Q: The target is acyl-homoserine-lactone synthase from an unclassified Mesorhizobium, possibly just one domain of it.

Target sequence: AATYLLGMEEGRVVTSARLIPTSEPHMVSEVFPHMCERTGVPRRPDWAEWTRTFVVPDKRATGLRGTLTQLCCAVMEYALDEGLSAVGGVQETYFMPHHGALKWHAEPLGMAREENGEWYIVAYIDVNEAALASVRKILGINHPLIVRRGVQRAFLRWPAHLEVAG

Starting minibinder: MSDFDLDDFEDLDDLADDDDDDDLNEALFDAFKNGDKEEAKSAIKDILRNKLRSGNPNARELLDEVRNGKIDSREFIVRFFEILA

The predicted pose of the binder on its target:
Amino acid sequence: AATYLLGMEEGRVVTSARLIPTSEPHMVSEVFPHMCERTGVPRRPDWAEWTRTFVVPDKRATGLRGTLTQLCCAVMEYALDEGLSAVGGVQETYFMPHHGALKWHAEPLGMAREENGEWYIVAYIDVNEAALASVRKILGINHPLIVRRGVQRAFLRWPAHLEVAG
Amino acid sequence: MSDFDLDDFEDLDDLADDDDDDDLNEALFDAFKNGDKEEAKSAIKDILRNKLRSGNPNARELLDEVRNGKIDSREFIVRFFEILA
């Protein structure tokens, strides 16, 4: 069961993230278990695997104030609201310094590996109020980014549809 | 971008710039995203110098392992990522 956060601009989806509880089959457990050699594959209902992140090409900017960071803020906001302890998964290594720039604590679960000229790592980020506050400060906002529409279900029991984040 | 020549990190100068850690992390993000290996190396050095100056024991252990030849570049970068928090 999966939850999607969708970033909308003028009726267009410009960014997204997918969250799956690690207590269910997920990308790392089914495809990349070998990338968790430091800690083992996470299998907890309060840890969410964050996948299928995209930012449309015209919204990909260098630096920390673009659409990617807004998505990160929305993911942290959602995770905190739903009582999650960690979010993470397989990701390109350049996300690691991005997390550091947001003052997020990210723990690598294994070694980085190269696939087709790109480097990947499995890492999980602690979910807490300080992490949300930090990314909000970087974005210069004081308000929630997530808008919830339709029937809402708790992540820890039943996956929920979310139409808009950020 | 995660494979660096570890010889470049064996002797870090304690006279490193007092650049803000926030600025260094942003520079590192940009360097990694753009594939700019020399800029990434420079940012990693500066971050490690700041962590050493602040007494971070994980940074000291990492550099000791580099000096003693006990770590390869792939393990180095993972350990470095861990101390960015």
């Amino acid at each position: 069961a999966a939850t999607y956060l969708l970033g909308m601009e003028e009726g267009r989806v410009v960014t997204s993230a997918r969250l799956i509880p690690t207590s269910e089959p997920h990308m790392v457990s089914e495809v990349f278990p070998h990338m968790c050699e430091r800690t083992g594959v996470p299998r907890r209902p309060d840890w969410a695997e964050w996948t299928r992140t995209f930012v449309v090409p015209d919204k990909r900017a260098t630096g920390l104030r673009g659409t990617l960071t807004q998505l990160c803020c929305a993911v942290m906001e959602y995770a905190l609201d739903e009582g999650l302890s960690a979010v993470g998964g397989v990701q390109e290594t350049y996300f690691m310094p991005h997390h550091g720039a947001l003052k997020w604590h990210a723990e690598p679960l294994g070694m980085a590996r190269e696939e087709n000229g790109e480097w990947y790592i499995v890492a999980y980020i602690d979910v807490n109020e300080a992490a949300l506050a930090s990314v909000r400060k970087i974005l210069g906002i004081n308000h929630p980014l997530i808008v919830r529409r339709g029937v809402q279900r708790a992540f820890l029991r039943w996956p929920a549809h979310l139409e808009v984040a950020g | 971008m995660s494979d660096f020549d570890l010889d470049d990190f064996e002797d870090l100068d304690d006279l490193a710039d007092d650049d803000d850690d926030d600025d260094l992390n942003e520079a590192l993000f940009d360097a990694f995203k753009n594939g700019d290996k020399e800029e990434a190396k420079s940012a990693i050095k500066d971050i490690l110098r700041n962590k050493l100056r602040s007494g971070n024991p994980n940074a000291r252990e990492l550099l000791d392992e580099v000096r003693n030849g006990k770590i390869d570049s792939r393990e180095f970068i993972v350990r470095f990522f861990e101390i960015l928090a």

All structures and binding effects discussed here are predictions, and none come from measurements.

Would the binder bind better or worse after V78F?

A: Far worse, by prediction. V78, in the binder's fifth helix, sits against target R38, P108 and M111. With phenylalanine there, no reliable bound arrangement emerges, perhaps because the ring is too bulky for that space.

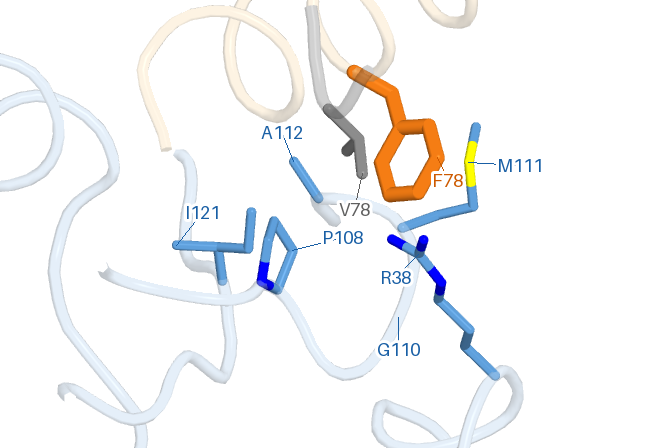
V78F near target R38, P108 and M111, with the old side chain gray, the new one orange and target residues blue. These views use one predicted model apiece and draw its polar contacts as dashes; the text counts only contacts that most of the models share.

Q: Would the R74Y variant outcompete the current lead, still the starting design?

A: No, it is predicted to lose. R74, in the same helix, lies against target W119. A rigid tyrosine may fit less readily than flexible arginine, but the variant's placement is too uncertain to tell.

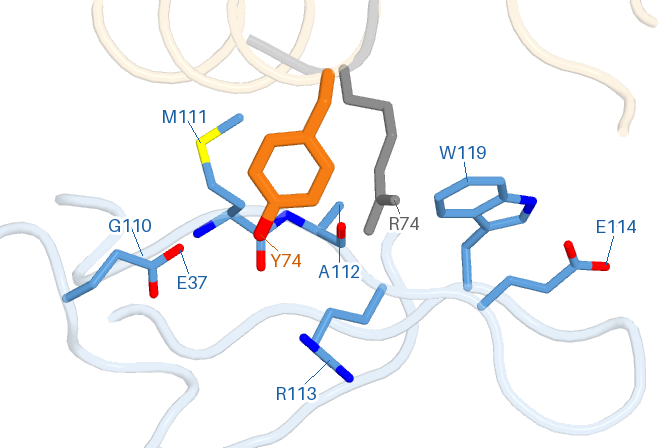
R74Y near target E114 and W119, with the variant laid onto the earlier design's pose.

Q: Does S2H reduce how well the binder holds on?

A: No, the modelled hold becomes firmer. Serine in this loop near the binder's N-terminus touches only target W119. Histidine keeps that contact and also packs against and hydrogen-bonds to target T93, so a ring with polar atoms seems to suit both neighbors. S2H enters the lead.

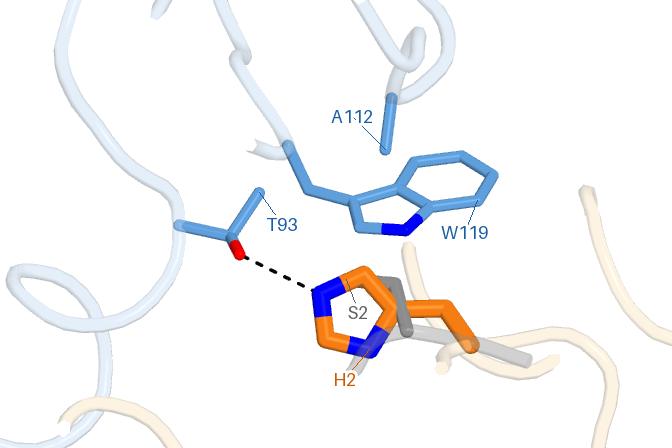
S2H with target T93, A112 and W119.

Q: What is the expected binding outcome of F32L?

A: Probably diminished binding. F32, in the binder's second helix, covers target Y94 and P97, while leucine meets only Y94. The binder shifts, picking up contacts elsewhere but pulling its H2 away from target T93. The shorter side chain may not span this patch.

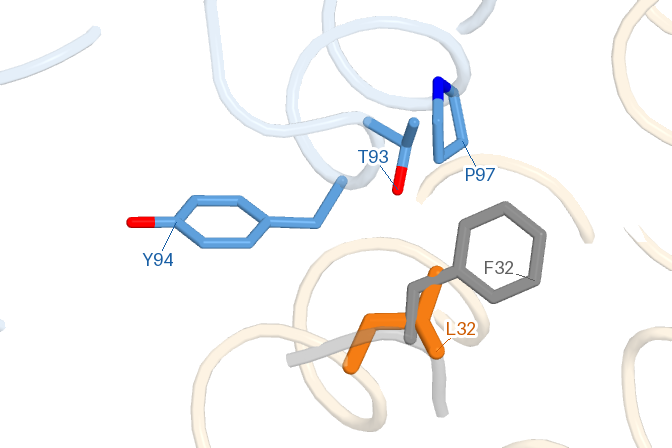
F32L with target T93, Y94 and P97.

Q: Should F32Y be considered a gain-of-binding variant?

A: No, it is predicted to lose binding. Tyrosine keeps target Y94 and P97 and adds T93, but binder L84 comes off P97. The added hydroxyl may be awkward to accommodate. F32 stays.

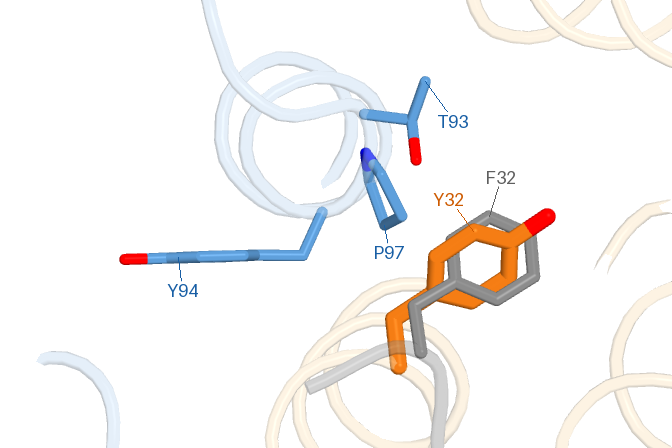
F32Y with target T93, Y94 and P97.

Q: Would binding be better or worse after E26R and F29L together?

A: Far worse, the predictions suggest. Both lie in the binder's second helix. E26 rests on target L64, which arginine only grazes. Leucine at 29 keeps target P97 and H98 but gives up Y94, and binder L84 leaves P97. Lost aromatic packing and reversed charge are both possible causes, and this round cannot separate them.

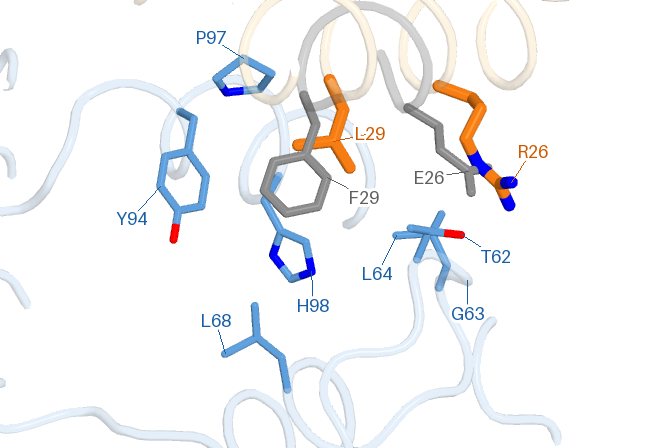
E26R and F29L with target L64, Y94, P97 and H98.

Q: Would the E75K variant outcompete the current lead?

A: No, plausibly it would lose. Either side chain, on the binder's fifth helix, only brushes target M111, though binder V78 loses contact with target R38. The contacts explain little, but a positive charge may be unwelcome near this arginine-bearing surface.

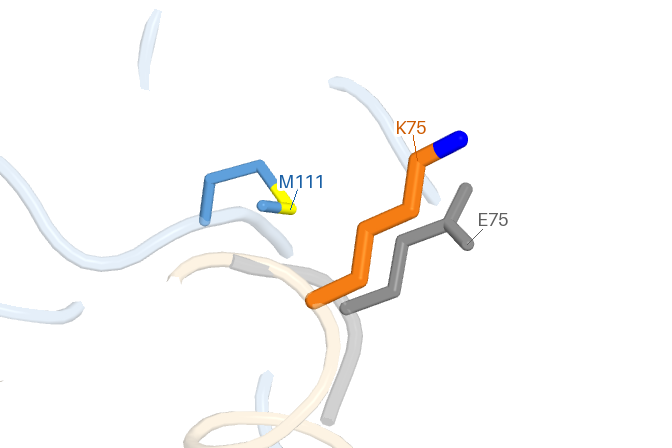
E75K beside target M111.

Q: Does V78A loosen the binder's hold?

A: Yes, the computed hold is reduced. Valine fits against target R38, P108 and M111, whereas alanine just skims M111 and A112. The binder resettles, making some new contacts but losing others, including that of its F81 with target I121. Alanine seems too small to seat this helix.

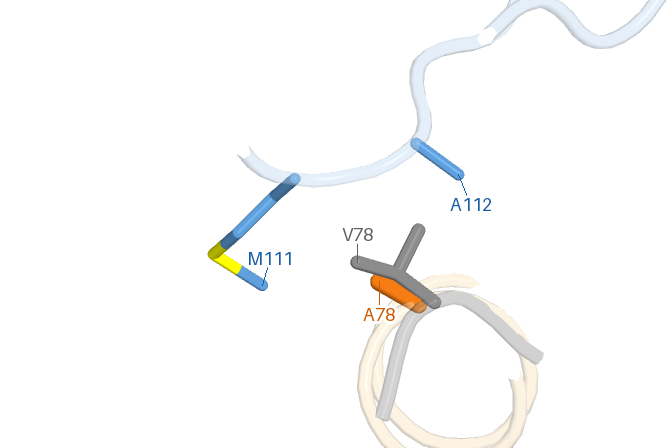
V78A near target M111 and A112, with the old binder laid onto the new pose.

Q: What is the expected outcome of H2W with A85I?

A: Probably greatly diminished binding. In the lead, binder H2 engages target T93 and W119, and A85, the binder's last residue, touches target H105. Enlarging both leaves no dependable model of the complex. Either could cause crowding, so neither can be blamed alone.

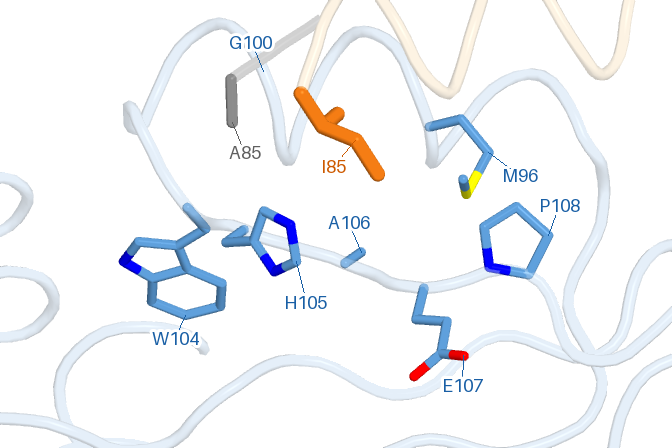
A85I near target W104, H105 and P108.

Q: Is E82S a gain-of-binding variant?

A: Yes, it gains predicted binding. E82, in the binder's fifth helix, forms a salt bridge with target R38 and packs against P108. Serine gives up the bridge and only lightly touches target H105 through P108, while binder A85 moves from H105 to K103. The contacts don't explain the gain, though a smaller residue may let the helix end settle more easily. E82S is carried forward.

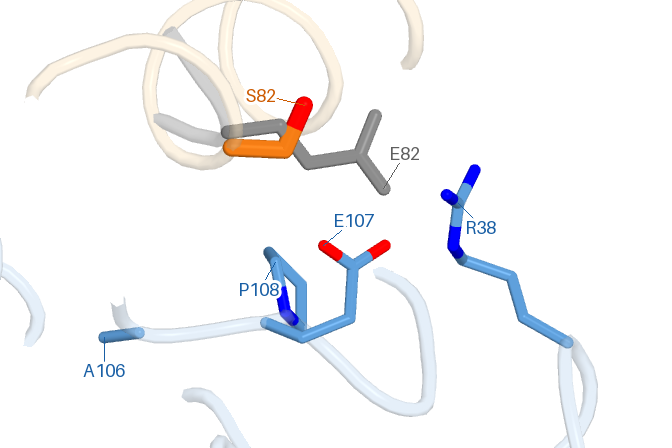
E82S with target R38, A106, E107 and P108.

Q: Would the binder bind better or worse after F32M?

A: Better, by prediction. Methionine retains phenylalanine's contacts with target Y94 and P97 and adds T93. Tyrosine reaches all three too, yet fares worse, so reach alone is not enough. A slender, flexible, nonpolar chain probably follows this helical surface more closely. F32M joins the lead.

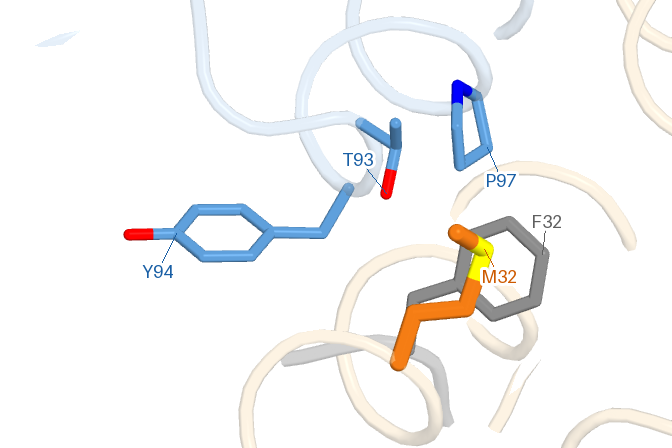
F32M with target T93, Y94 and P97.

Q: Would the V78E variant outcompete the current lead?

A: No, it is expected to lose. Glutamate keeps target M111 and trades R38 and P108 for W119, a salt bridge with R113 and a backbone-to-backbone hydrogen bond with A112. But the binder shifts, and its H2 loses both target T93 and W119. The new interactions appear not to repay that displacement.

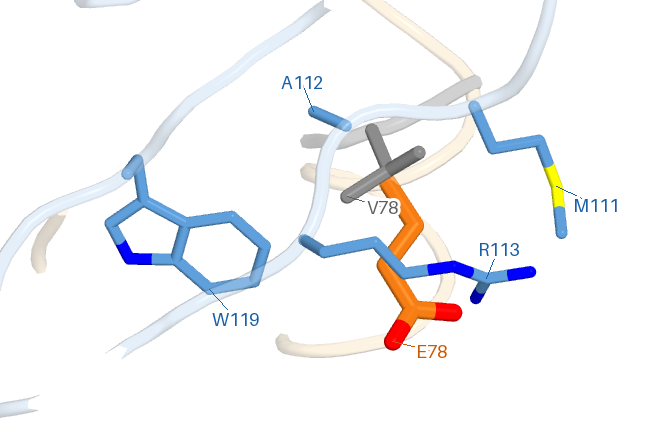
V78E with target M111, A112, R113 and W119, with the old binder laid onto the new pose.

Q: Does A85D weaken the hold?

A: No, the modelled hold is about the same. The binder's terminal alanine lies against target K103 and W104, whereas aspartate contacts and hydrogen-bonds to H105. One set of loop contacts seems to substitute for another, and the lead keeps A85.

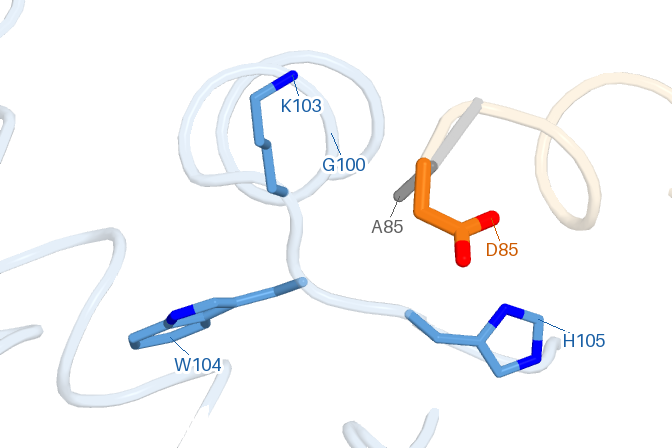
A85D with target K103, W104 and H105.

Q: What is the expected binding outcome of F81L?

A: Probably unchanged binding. F81, in the binder's fifth helix, packs against target T93, M96 and I121. Leucine keeps the first two, while binder V78 exchanges R38 for I121 and binder S82 closes on P108. These neighbors may compensate for the missing ring. F81 remains.

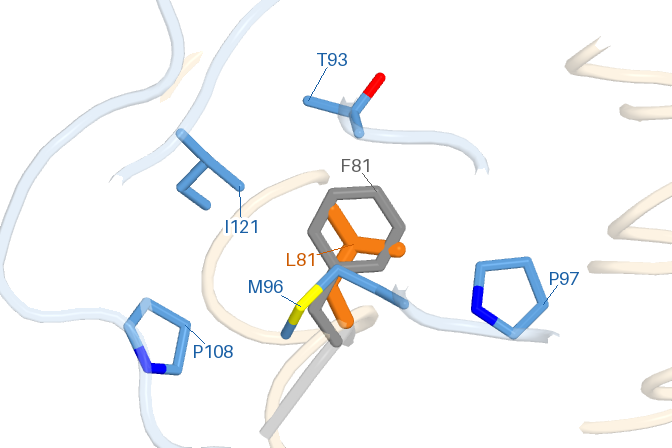
F81L with target T93, M96, P108 and I121.

Q: Should V78N count as a gain-of-binding variant?

A: No, it is predicted to be neutral. Asparagine gives up valine's contacts with target R38 and P108, keeps M111, and hydrogen-bonds to the backbone of G110 and A112. Being near valine in size, it may offset lost packing with those bonds. The lead keeps V78.

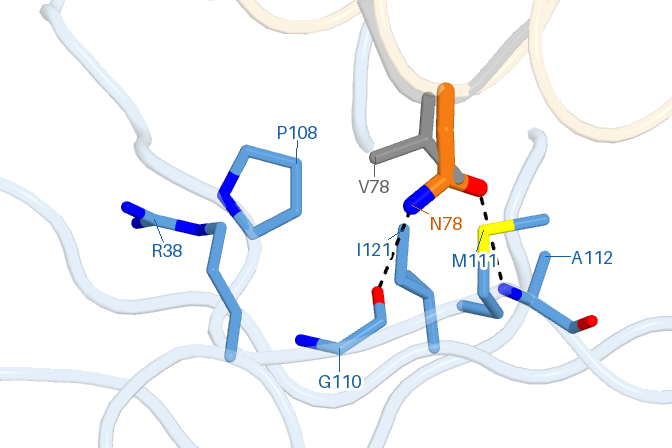
V78N with target P108, G110, M111 and A112.

Q: Would binding be better or worse after D22E and E26F together?

A: Better, according to the predictions. In the binder's second helix, D22 forms a salt bridge with target K103. The longer glutamate pairs with R65 instead and packs against L64 and I138. At 26, phenylalanine extends the contact from target L64 to G63 and H98. Binder A85 gains a backbone hydrogen bond to target H105, while binder N25 loses its bond to G100 and binder V78 and L84 each lose a contact. Fuller coverage around L64 may be the benefit, but neither mutation can take sole credit. Both enter the lead.

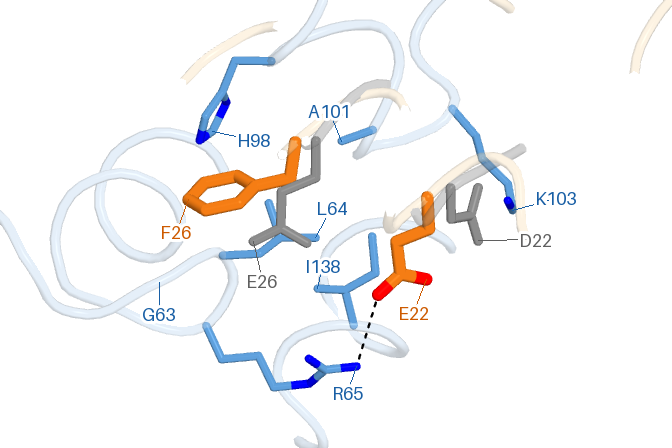
D22E and E26F with target L64, R65, H98, K103 and I138.

Q: Would the F26L variant outcompete the current lead?

A: Plausibly not; their predicted binding is evenly matched. Leucine keeps target G63 and L64 but misses H98. Binder E22 leaves target I138, and binder L84 regains M96. The ring appears dispensable when another sizeable nonpolar group covers L64. F26 stays.

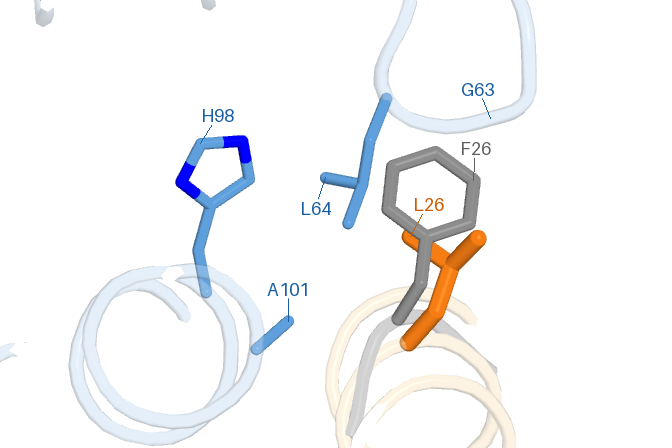
F26L with target G63, L64 and H98.

Q: Does E75A reduce the binder's hold?

A: No, the computed hold is essentially unaffected. Like glutamate, alanine makes only glancing contact with target M111. The negative charge therefore seems unnecessary, and the earlier loss with lysine may reflect its positive charge. E75 is retained.

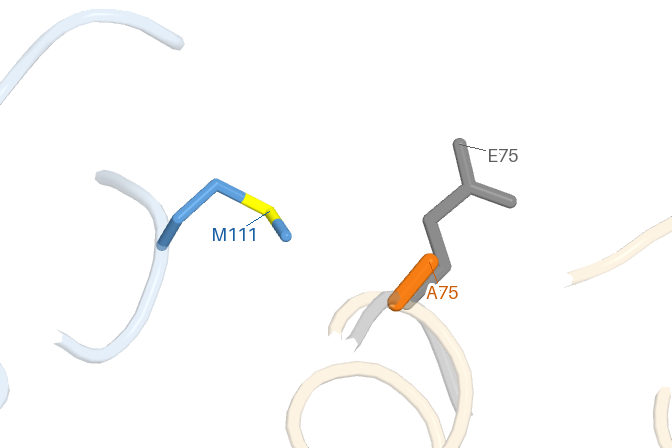
E75A beside target M111.

Q: Which design comes out best overall?

A: The one carrying S2H, D22E, E26F, F32M and E82S. It is predicted to bind far better than the starting design, with a confidently modelled interface.

Its sequence: MHDFDLDDFEDLDDLADDDDDEDLNFALFDAMKNGDKEEAKSAIKDILRNKLRSGNPNARELLDEVRNGKIDSREFIVRFFSILA

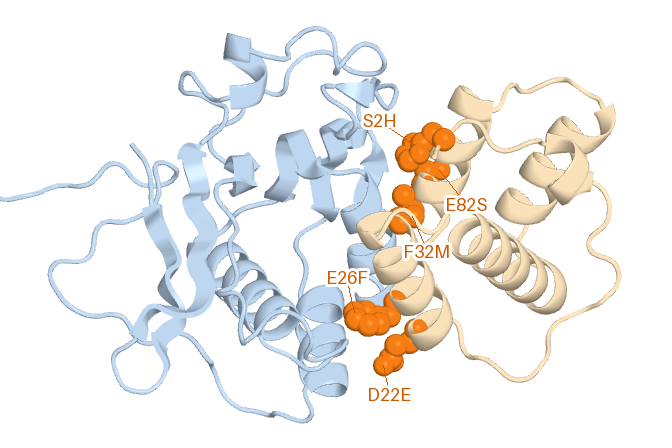
The whole final complex, with the target pale blue, the binder pale orange and side chains that differ from the start as orange spheres.

Q: What does this target want from a binder?

A: The predictions favor largely nonpolar coverage of the target helix running from T93 to A101. Binder L28, F29, M32, F81 and L84 supply it, flanked by N25 and K33. At 32, flexible methionine is preferred to the aromatics and leucine, while at 81 leucine does as well as phenylalanine. Around target L64 and R65, the favored pairing is glutamate at binder position 22 with phenylalanine or leucine at 26.

On the other side, histidine at binder position 2 links target T93 and W119. Position 78 suits a compact residue against target M111, either valine or asparagine. Position 82 does better with serine than glutamate, and 85 accepts alanine or aspartate.

The predictions disfavor phenylalanine, alanine or glutamate at binder position 78, tyrosine at 74 and lysine at 75, as well as the pairs E26R with F29L and H2W with A85I. They also caution against adding a salt bridge at the cost of displacing the rest of the binder.